Interviewer: The target is a DUF4283 domain-containing protein from Chenopodium quinoa, possibly a single domain of it: MVFKQTPMWVRLLDVPLKKRSLEVMYDVGEFLGGFIEADESDPLGWRDSLRIKILVDINKPLRRGLFLAMGKNQSRWVDINYERLADF

The starting binder is a nanobody, numbered sequentially along its chain rather than by an antibody scheme: QVQLVESGGSLVQPGGSLRLSCAASGRTSVIKAMGWFRQAPGKEREFVAAISLSDGSTNYADSAKGRFTLSRDNTKNTVYLQMNSLKPDDTAVYYCAASLLSSISPSEDRYNYWGQGTQVTVSS

Folding the sequences together gives this model.
């Protein structure tokens, strides 16, 4: 049986400070395939990016980014970097 | 998502004991810590105690140390707060809280899910 999903750390680039919350990270993780955990060494992403572990379907094309809702019918593009993608 | 339901709040005499329970349901696999806060009338909600579901470590507020004990059942979906030597100052609504992070924090903003609260009253 071939496993179709694997846990993977991803980084969300340039998330605005006001959207850097555990709630946003959970919602994004669920959208991307399933939230597993946040990076507890920097849970609010004080560095340039938020880092979350999600469940990735390796048999489907990986998302390069997503539109994050900002309210007032506004959204912002957020790039996604998949850690250890070269291992696939 | 996750739902938290507290139970066990009651009226009790000073010096008495009470056991609070908090049952988690829904997507419980994402919960990494659970704990208790309390809010007395006219006061801000304050941290009581929390337990990491990853390694079982605990943290207690100074007001709870030596009198209150956190524990969990084997399923990791329910935590208990055993409260002994209760004082009138312990009168409050007790809230269960759950976190996506396993590290224990007294700060409310580290907790993603909250129960409805259960009333504890310590009075003669």
């Amino acid at each position: 049986m071939v496993f179709k999903q694997t846990p993977m750390w991803v980084r969300l680039l340039d998330v605005p400070l006001k959207k850097r919350s555990l709630e946003v990270m959970y919602d994004v993780g669920e959208f991307l395939g399933g939230f597993i955990e946040a990076d507890e060494s920097d849970p609010l992403g004080w560095r340039d990016s938020l880092r979350i572990k999600i469940l990735v379907d390796i048999n489907k094309p990986l998302r390069r980014g997503l539109f994050l809702a900002m309210g007032k019918n506004q959204s912002r593009w957020v790039d996604i970097n998949y850690e250890r993608l070269a291992d696939f | 998502q996750v739902q938290l339901v507290e139970s066990g709040g009651s009226l009790v005499q000073p010096g008495g004991s009470l056991r609070l329970s908090c049952a988690a349901s829904g997507r419980t696999s994402v919960i990494k810590a659970m704990g208790w806060f309390r809010q007395a009338p006219g006061k801000e909600r304050e941290f009581v105690a929390a337990i990491s579901l990853s390694d079982g470590s605990t943290n207690y507020a100074d007001s709870a140390k030596g009198r209150f004990t956190l524990s969990r059942d084997n399923t990791k979906n329910t935590v208990y707060l055993q409260m002994n030597s209760l004082k009138p100052d312990d009168t409050a609504v007790y809230y269960c809280a759950a976190s996506l992070l396993s590290s224990i924090s007294p700060s409310e903003d580290r907790y993603n899910y909250w129960g409805q609260g259960t009333q504890v009253t310590v009075s003669s």

Where do they meet?

Designer: The site combines the target's helical residues L22, E23, M25, Y26 and E30 with a stretch of strand and loop from G34 to L44. It offers both hydrophobic side chains and glutamates, and the binder approaches it with CDR1 and CDR3. The structures are computed, and every verdict on binding comes from a prediction about the interface, not a measurement.

Interviewer: Take L101I, in CDR3. The leucine rests against the target's L22, E40 and P43. What does isomer swapping do here?

Designer: It gives a poorer predicted binder, with no reliable placement on the target. Isoleucine branches closer to the backbone, so the likely issue is shape. The starting design remains the incumbent.

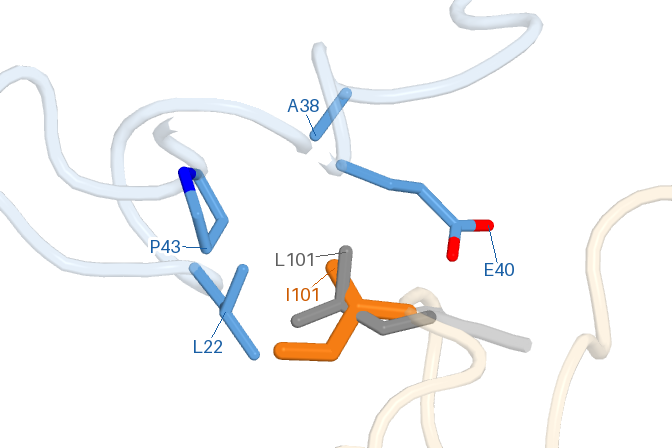
L101I beside target L22, A38, E40 and P43, with the old side chain gray, the new one orange and target residues blue. Here and below, any dashes link polar atoms that lie close in one sampled model; some don't hold up in repeat predictions, and the text doesn't count them.

Interviewer: What about L100F/N112L, both in CDR3? L100 touches the target's L22, Y26 and F35, while N112 touches L22.

Designer: This is a far better predicted binder and becomes the incumbent. F100 keeps the leucine's contacts and adds target M25 and A38, and L112 extends to E23 and Y26. Elsewhere, the binder's K32 gains salt bridges to E37 and E40, while its V30 loses touch with Y26. The pair probably covers the hydrophobic patch more fully, though I cannot divide the credit.

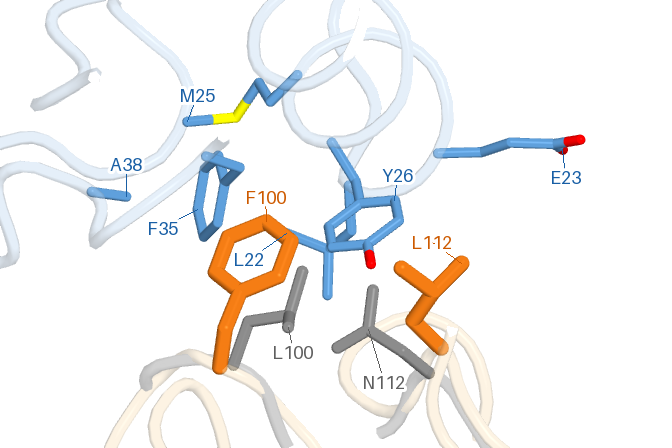
L100F/N112L with target L22, E23, M25, Y26, F35 and A38.

Interviewer: S99R changes a CDR3 serine that only grazes the target's L22. How does it fare?

Designer: It is predicted to impair binding severely, and the complex becomes uncertain. So faint a contact explains little, but a long, charged arginine may crowd the loop beside F100.

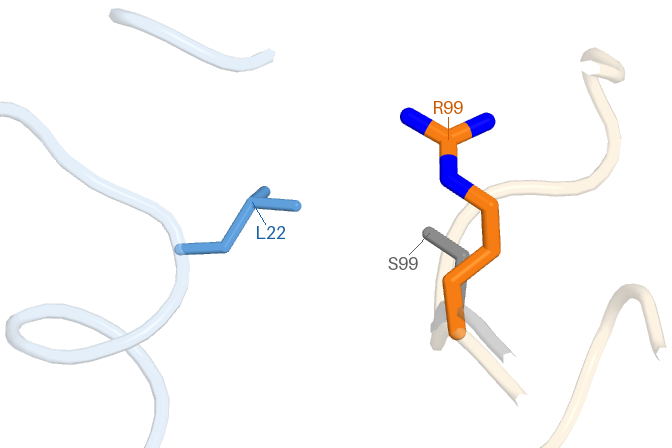
S99R near target L22.

Interviewer: Consider K32R/F100L. K32, in CDR1, pairs with the target's E37 and E40, and F100 sits against L22, M25, Y26, F35 and A38.

Designer: The variant is a poorer predicted binder than the incumbent. R32 hydrogen-bonds to the backbone of target I36 in place of the salt bridges. L100 reaches only Y26 and F35, although the binder's V30 regains Y26. Lost charge pairing and thinner hydrophobic coverage could each contribute.

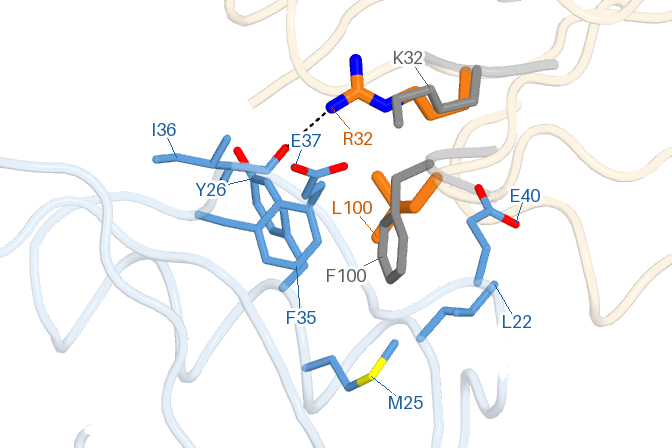
K32R/F100L with target L22, M25, Y26, F35, I36, E37 and E40.

Interviewer: S102N/S107T/L112Q is all in CDR3. S102 hydrogen-bonds to the target's E40 through both backbone and side chain, S107 has no persistent partner, and L112 lies against L22, E23 and Y26.

Designer: Together they are predicted to impair binding greatly, leaving no trustworthy arrangement to inspect. Asparagine might disturb the geometry at E40, and glutamine puts a polar amide where leucine covered nonpolar surface. This variant cannot separate those possibilities.

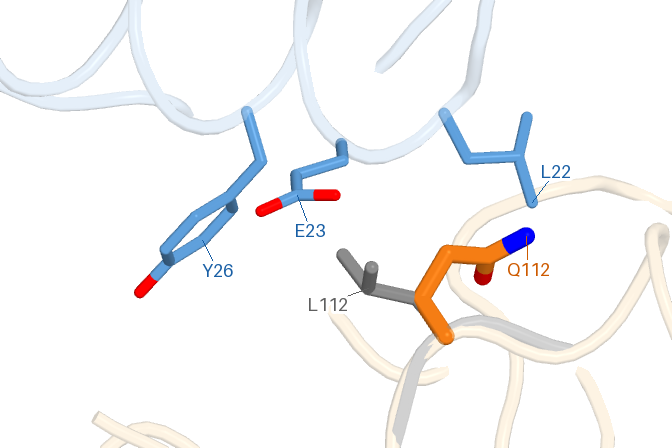
L112Q, with the variant laid onto the earlier design's pose, beside target L22, E23 and Y26.

Interviewer: And L101K/L112I? The first leucine contacts the target's L22, E40 and P43, the second L22, E23 and Y26.

Designer: That is a much poorer predicted binder, without a dependable binding position. Lysine could in principle pair with E40, but it also brings charge beside L22 and P43. Isoleucine changes the branching at 112. Either might spoil the fit.

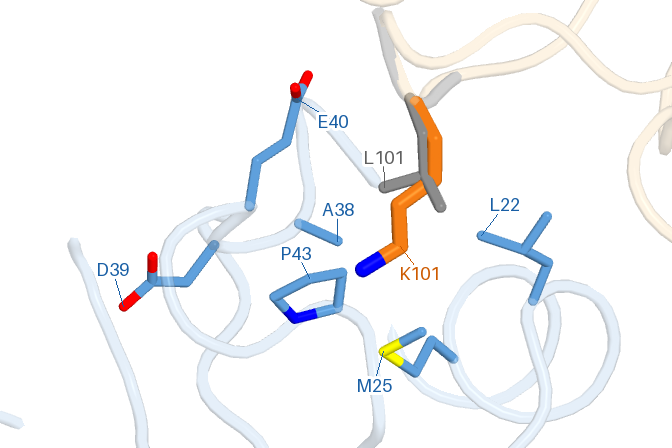
L101K among target L22, M25, A38, D39, E40 and P43.

Interviewer: In V30T/L101W, the CDR1 valine touches the target's F35, and L101 again starts against L22, E40 and P43. What follows?

Designer: The pair is predicted to impair binding heavily, and the nanobody's placement is unresolved. Tryptophan may be too bulky for the leucine's space, while threonine adds a hydroxyl to a nonpolar contact.

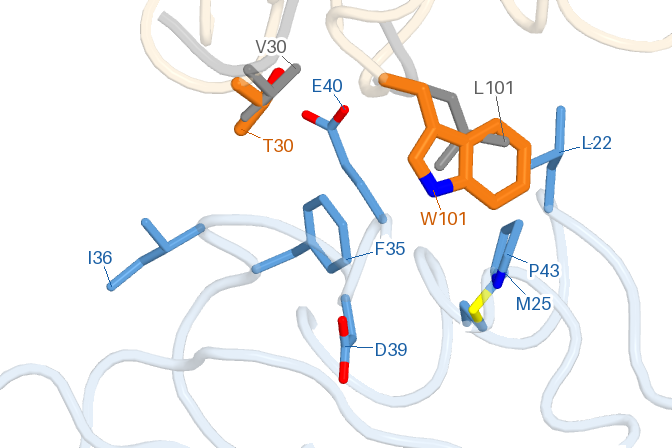
V30T/L101W with target L22, F35, E40, P43 and their neighbors.

Interviewer: Suppose we take S102N/L112Q, changing the serine bonded to the target's E40 and the leucine against L22, E23 and Y26, but leaving S107 alone.

Designer: It too is a far poorer predicted binder, with no credible docking. So S107T is not needed for the loss, but the other two replacements remain entangled.

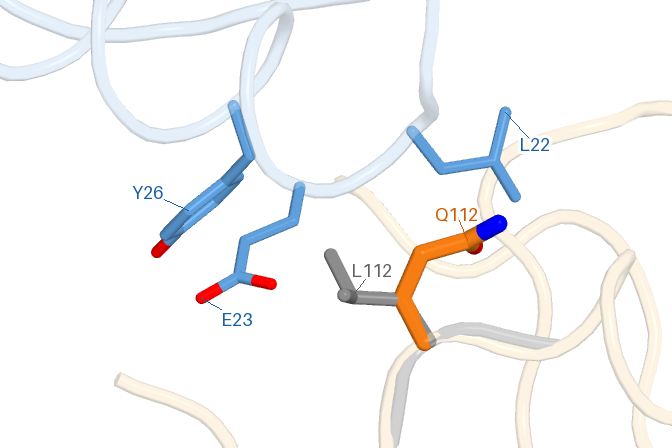
L112Q beside target L22, E23 and Y26, with the variant superimposed on the earlier design's pose.

Interviewer: S52L/S57D/F100L brings in CDR2. Neither serine has a lasting target contact, while F100 spans L22, M25, Y26, F35 and A38.

Designer: This combination is predicted to impair binding sharply, and no arrangement is well supported. The smaller residue at 100 plausibly contributes. Yet the earlier variant with F100L kept a defined interface, so the CDR2 replacements may matter too, in a way the contacts do not explain.

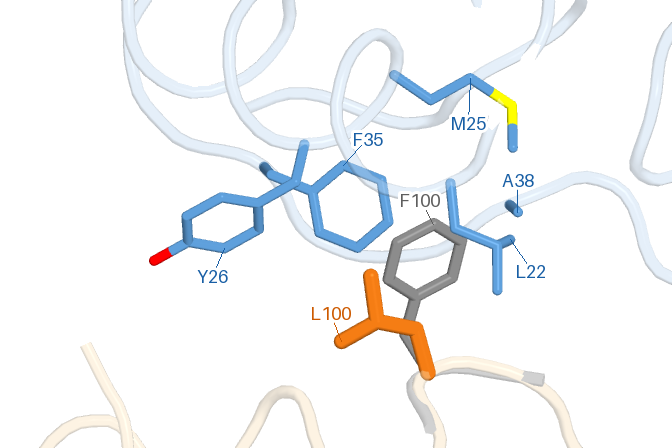
F100L against target L22, M25, Y26, F35 and A38.

Interviewer: L112M stands alone, replacing the leucine that meets the target's L22, E23 and Y26 with another hydrophobic residue. What is the verdict?

Designer: It makes a much poorer predicted binder. M112 retains only L22, and the binder's K32 loses its salt bridge to E40. Hydrophobicity alone seems insufficient: the flexible, unbranched methionine apparently cannot reproduce leucine's fit.

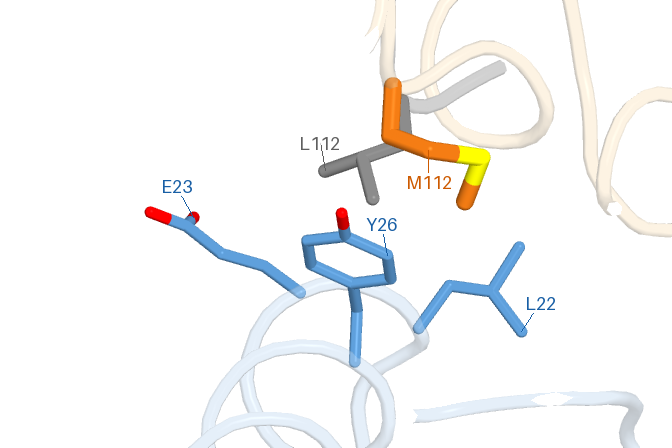
L112M beside target L22, E23 and Y26.

Interviewer: How about S99L/D109P? Both original CDR3 residues just brush the target's L22.

Designer: They are predicted to impair binding substantially, and the docking is unclear. Direct contacts hardly account for that. Added bulk at 99, or proline's backbone constraint at 109, might distort the loop.

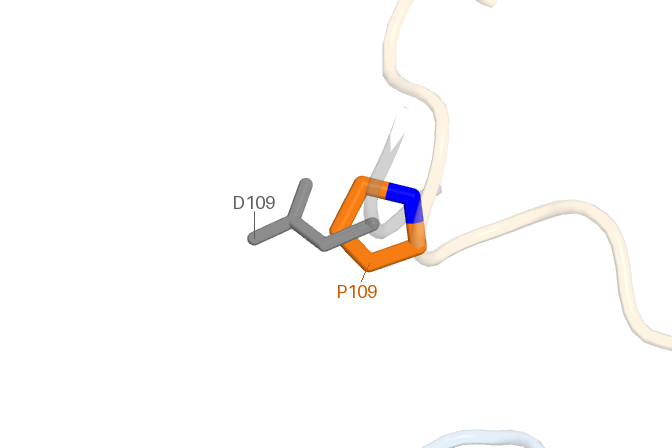
D109P, with no target residue close enough to be drawn.

Interviewer: Now V30F/F100V/R110V. V30 touches the target's F35, and F100 covers L22, M25, Y26, F35 and A38. R110, in CDR3, skims L22, P43 and L44.

Designer: The result is a far poorer predicted binder whose position cannot be trusted. A ring added at 30 evidently does not rescue a design that loses one at 100. Valine probably reaches too little of the patch, but the other replacements may share responsibility.

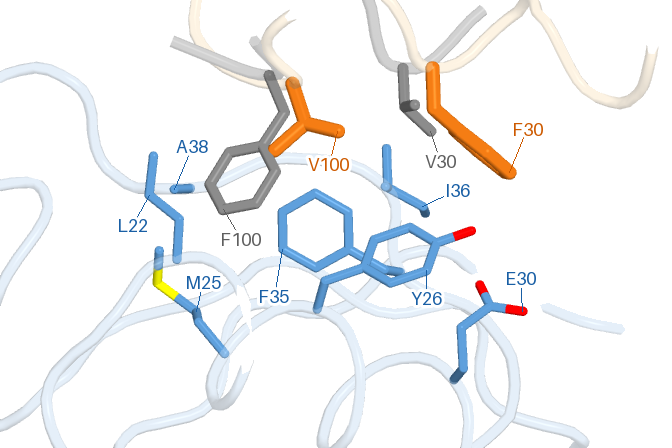
V30F/F100V with target L22, M25, Y26, E30, F35, I36 and A38.

Interviewer: What does L112Q do by itself, where leucine meets the target's L22, E23 and Y26?

Designer: Alone, it is predicted to impair binding severely, again without a reliable complex. It is therefore enough to explain both variants containing S102N, whose own effect stays unknown. Taken with methionine, this suggests that 112 needs leucine's shape as well as its nonpolar character.

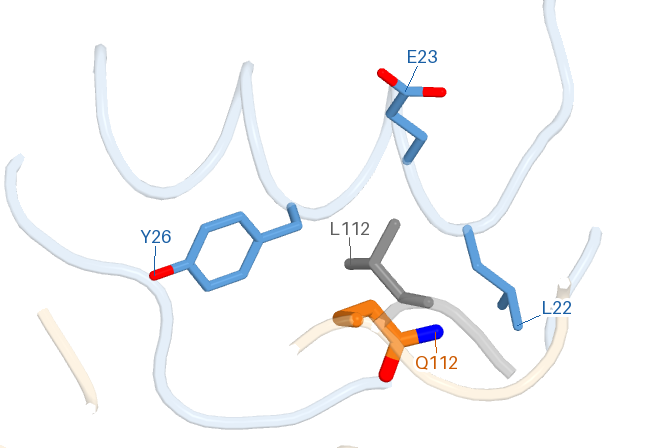
L112Q next to target L22, E23 and Y26.

Interviewer: R27K is in CDR1. The arginine forms a salt bridge with the target's E30 and a hydrogen bond to the backbone of F35. How does lysine compare?

Designer: It gives a better predicted binder, and this variant becomes the incumbent. K27 makes the same salt bridge and hydrogen bond, so the contacts do not explain the gain. Its smaller charged group may simply fit more easily.

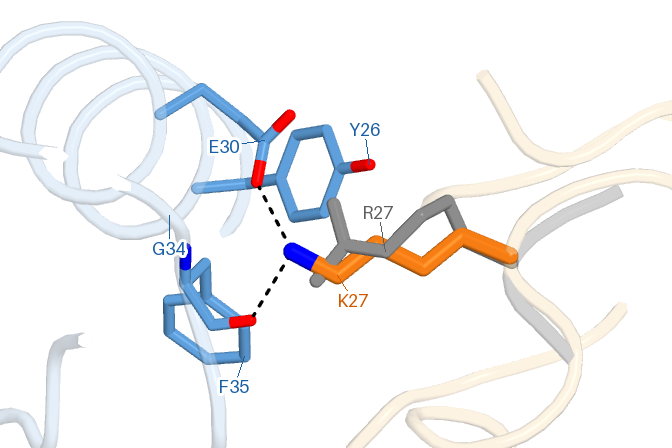
R27K with target Y26, E30, G34 and F35.

Interviewer: Take F100V/L101D/R110F. F100 contacts the target's L22, M25, Y26, F35 and A38, L101 contacts L22, E40 and P43, and R110 lightly touches L22 and L44.

Designer: These are predicted to impair binding greatly, with no convincing placement. Aspartate would put a negative charge near E40 while valine reduces hydrophobic coverage. Both are plausible causes, and R110F cannot be judged separately.

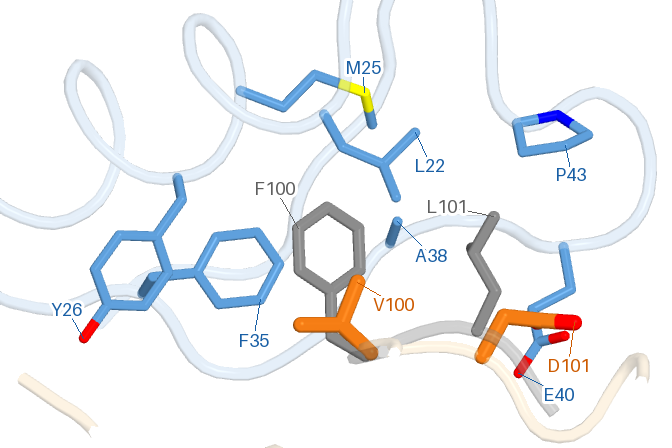
F100V/L101D, with the variant laid onto the earlier design's pose, near target L22, Y26, F35, E40 and P43.

Interviewer: F100S/L101H/D109M changes those same contacts at 100 and 101, along with the aspartate that grazes the target's L22. What comes of it?

Designer: It is a much poorer predicted binder, and its orientation is uncertain. Serine and histidine make the central hydrophobic pair more polar and alter its shape, which probably leaves the patch badly matched. The role of D109M is unresolved.

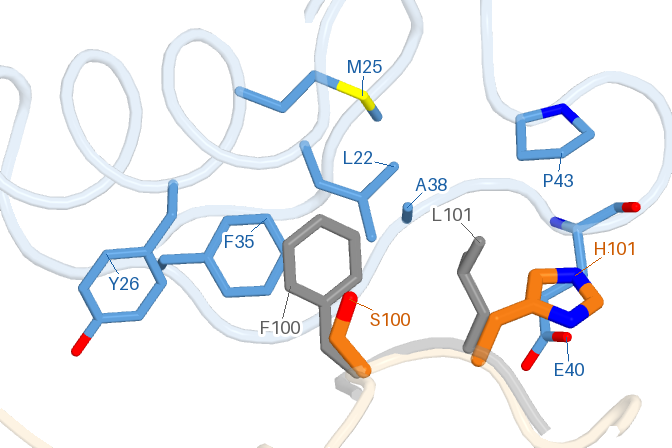
F100S/L101H near target L22, Y26, F35, E40 and P43, with the variant overlaid on the earlier design's pose.

Interviewer: And I104R/E108P/Y113W, in CDR3? I104 and E108 have no consistent target contacts, while Y113 leans on the target's Y26.

Designer: The combination is predicted to improve binding and becomes the incumbent. W113 still meets Y26, and R104 and P108 remain without stable partners. The larger ring might cover Y26 better, proline might stiffen the loop, and the more positive charge might suit this acidic site. The contacts single out none of these.

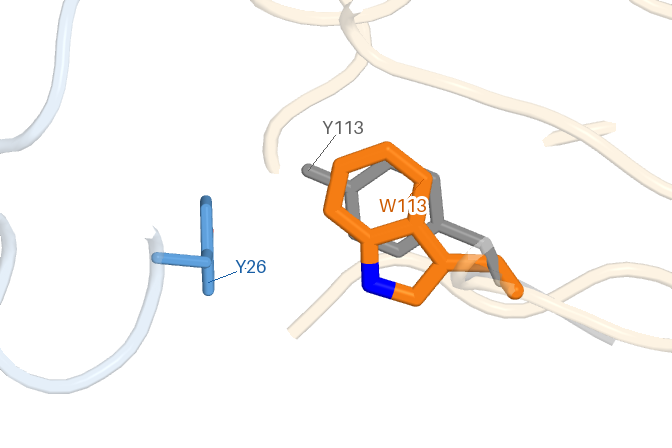
Y113W beside target Y26.

Interviewer: Which design is best overall?

Designer: That one, carrying R27K/L100F/I104R/E108P/N112L/Y113W. It is a far better predicted binder than the start, with a confidently modelled interface: QVQLVESGGSLVQPGGSLRLSCAASGKTSVIKAMGWFRQAPGKEREFVAAISLSDGSTNYADSAKGRFTLSRDNTKNTVYLQMNSLKPDDTAVYYCAASFLSSRSPSPDRYLWWGQGTQVTVSS

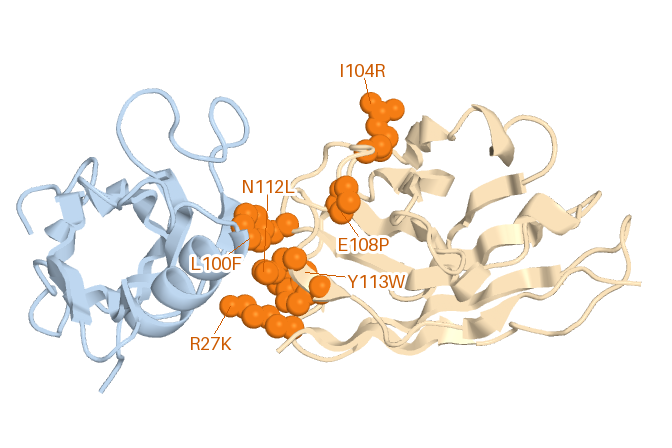
The whole final complex, with the target pale blue, the binder pale orange and side chains that differ from the start as orange spheres.

Interviewer: What does this target want from a binder?

Designer: The predictions favor closely fitted hydrophobic side chains around the target's L22, Y26 and F35. On the binder, that means phenylalanine at 100 and leucines at 101 and 112, supported by V30 against F35 and an aromatic residue at 113 against Y26. Around that core, they favor partners for the target's glutamates: K27 for E30, K32 for E37, and S102 hydrogen-bonding to E40. The binder's R110 also rests against L44, although 30, 32, 102, 110 and 113 are never changed alone.

They disfavor arginine at 99, glutamine at 112, and even conservative replacements such as L101I and L112M. Variants that shrink F100, or put charged or bulky residues at 101, are also poorer predicted binders, though always with other changes present. At the core, matching the shape appears to matter as much as being hydrophobic.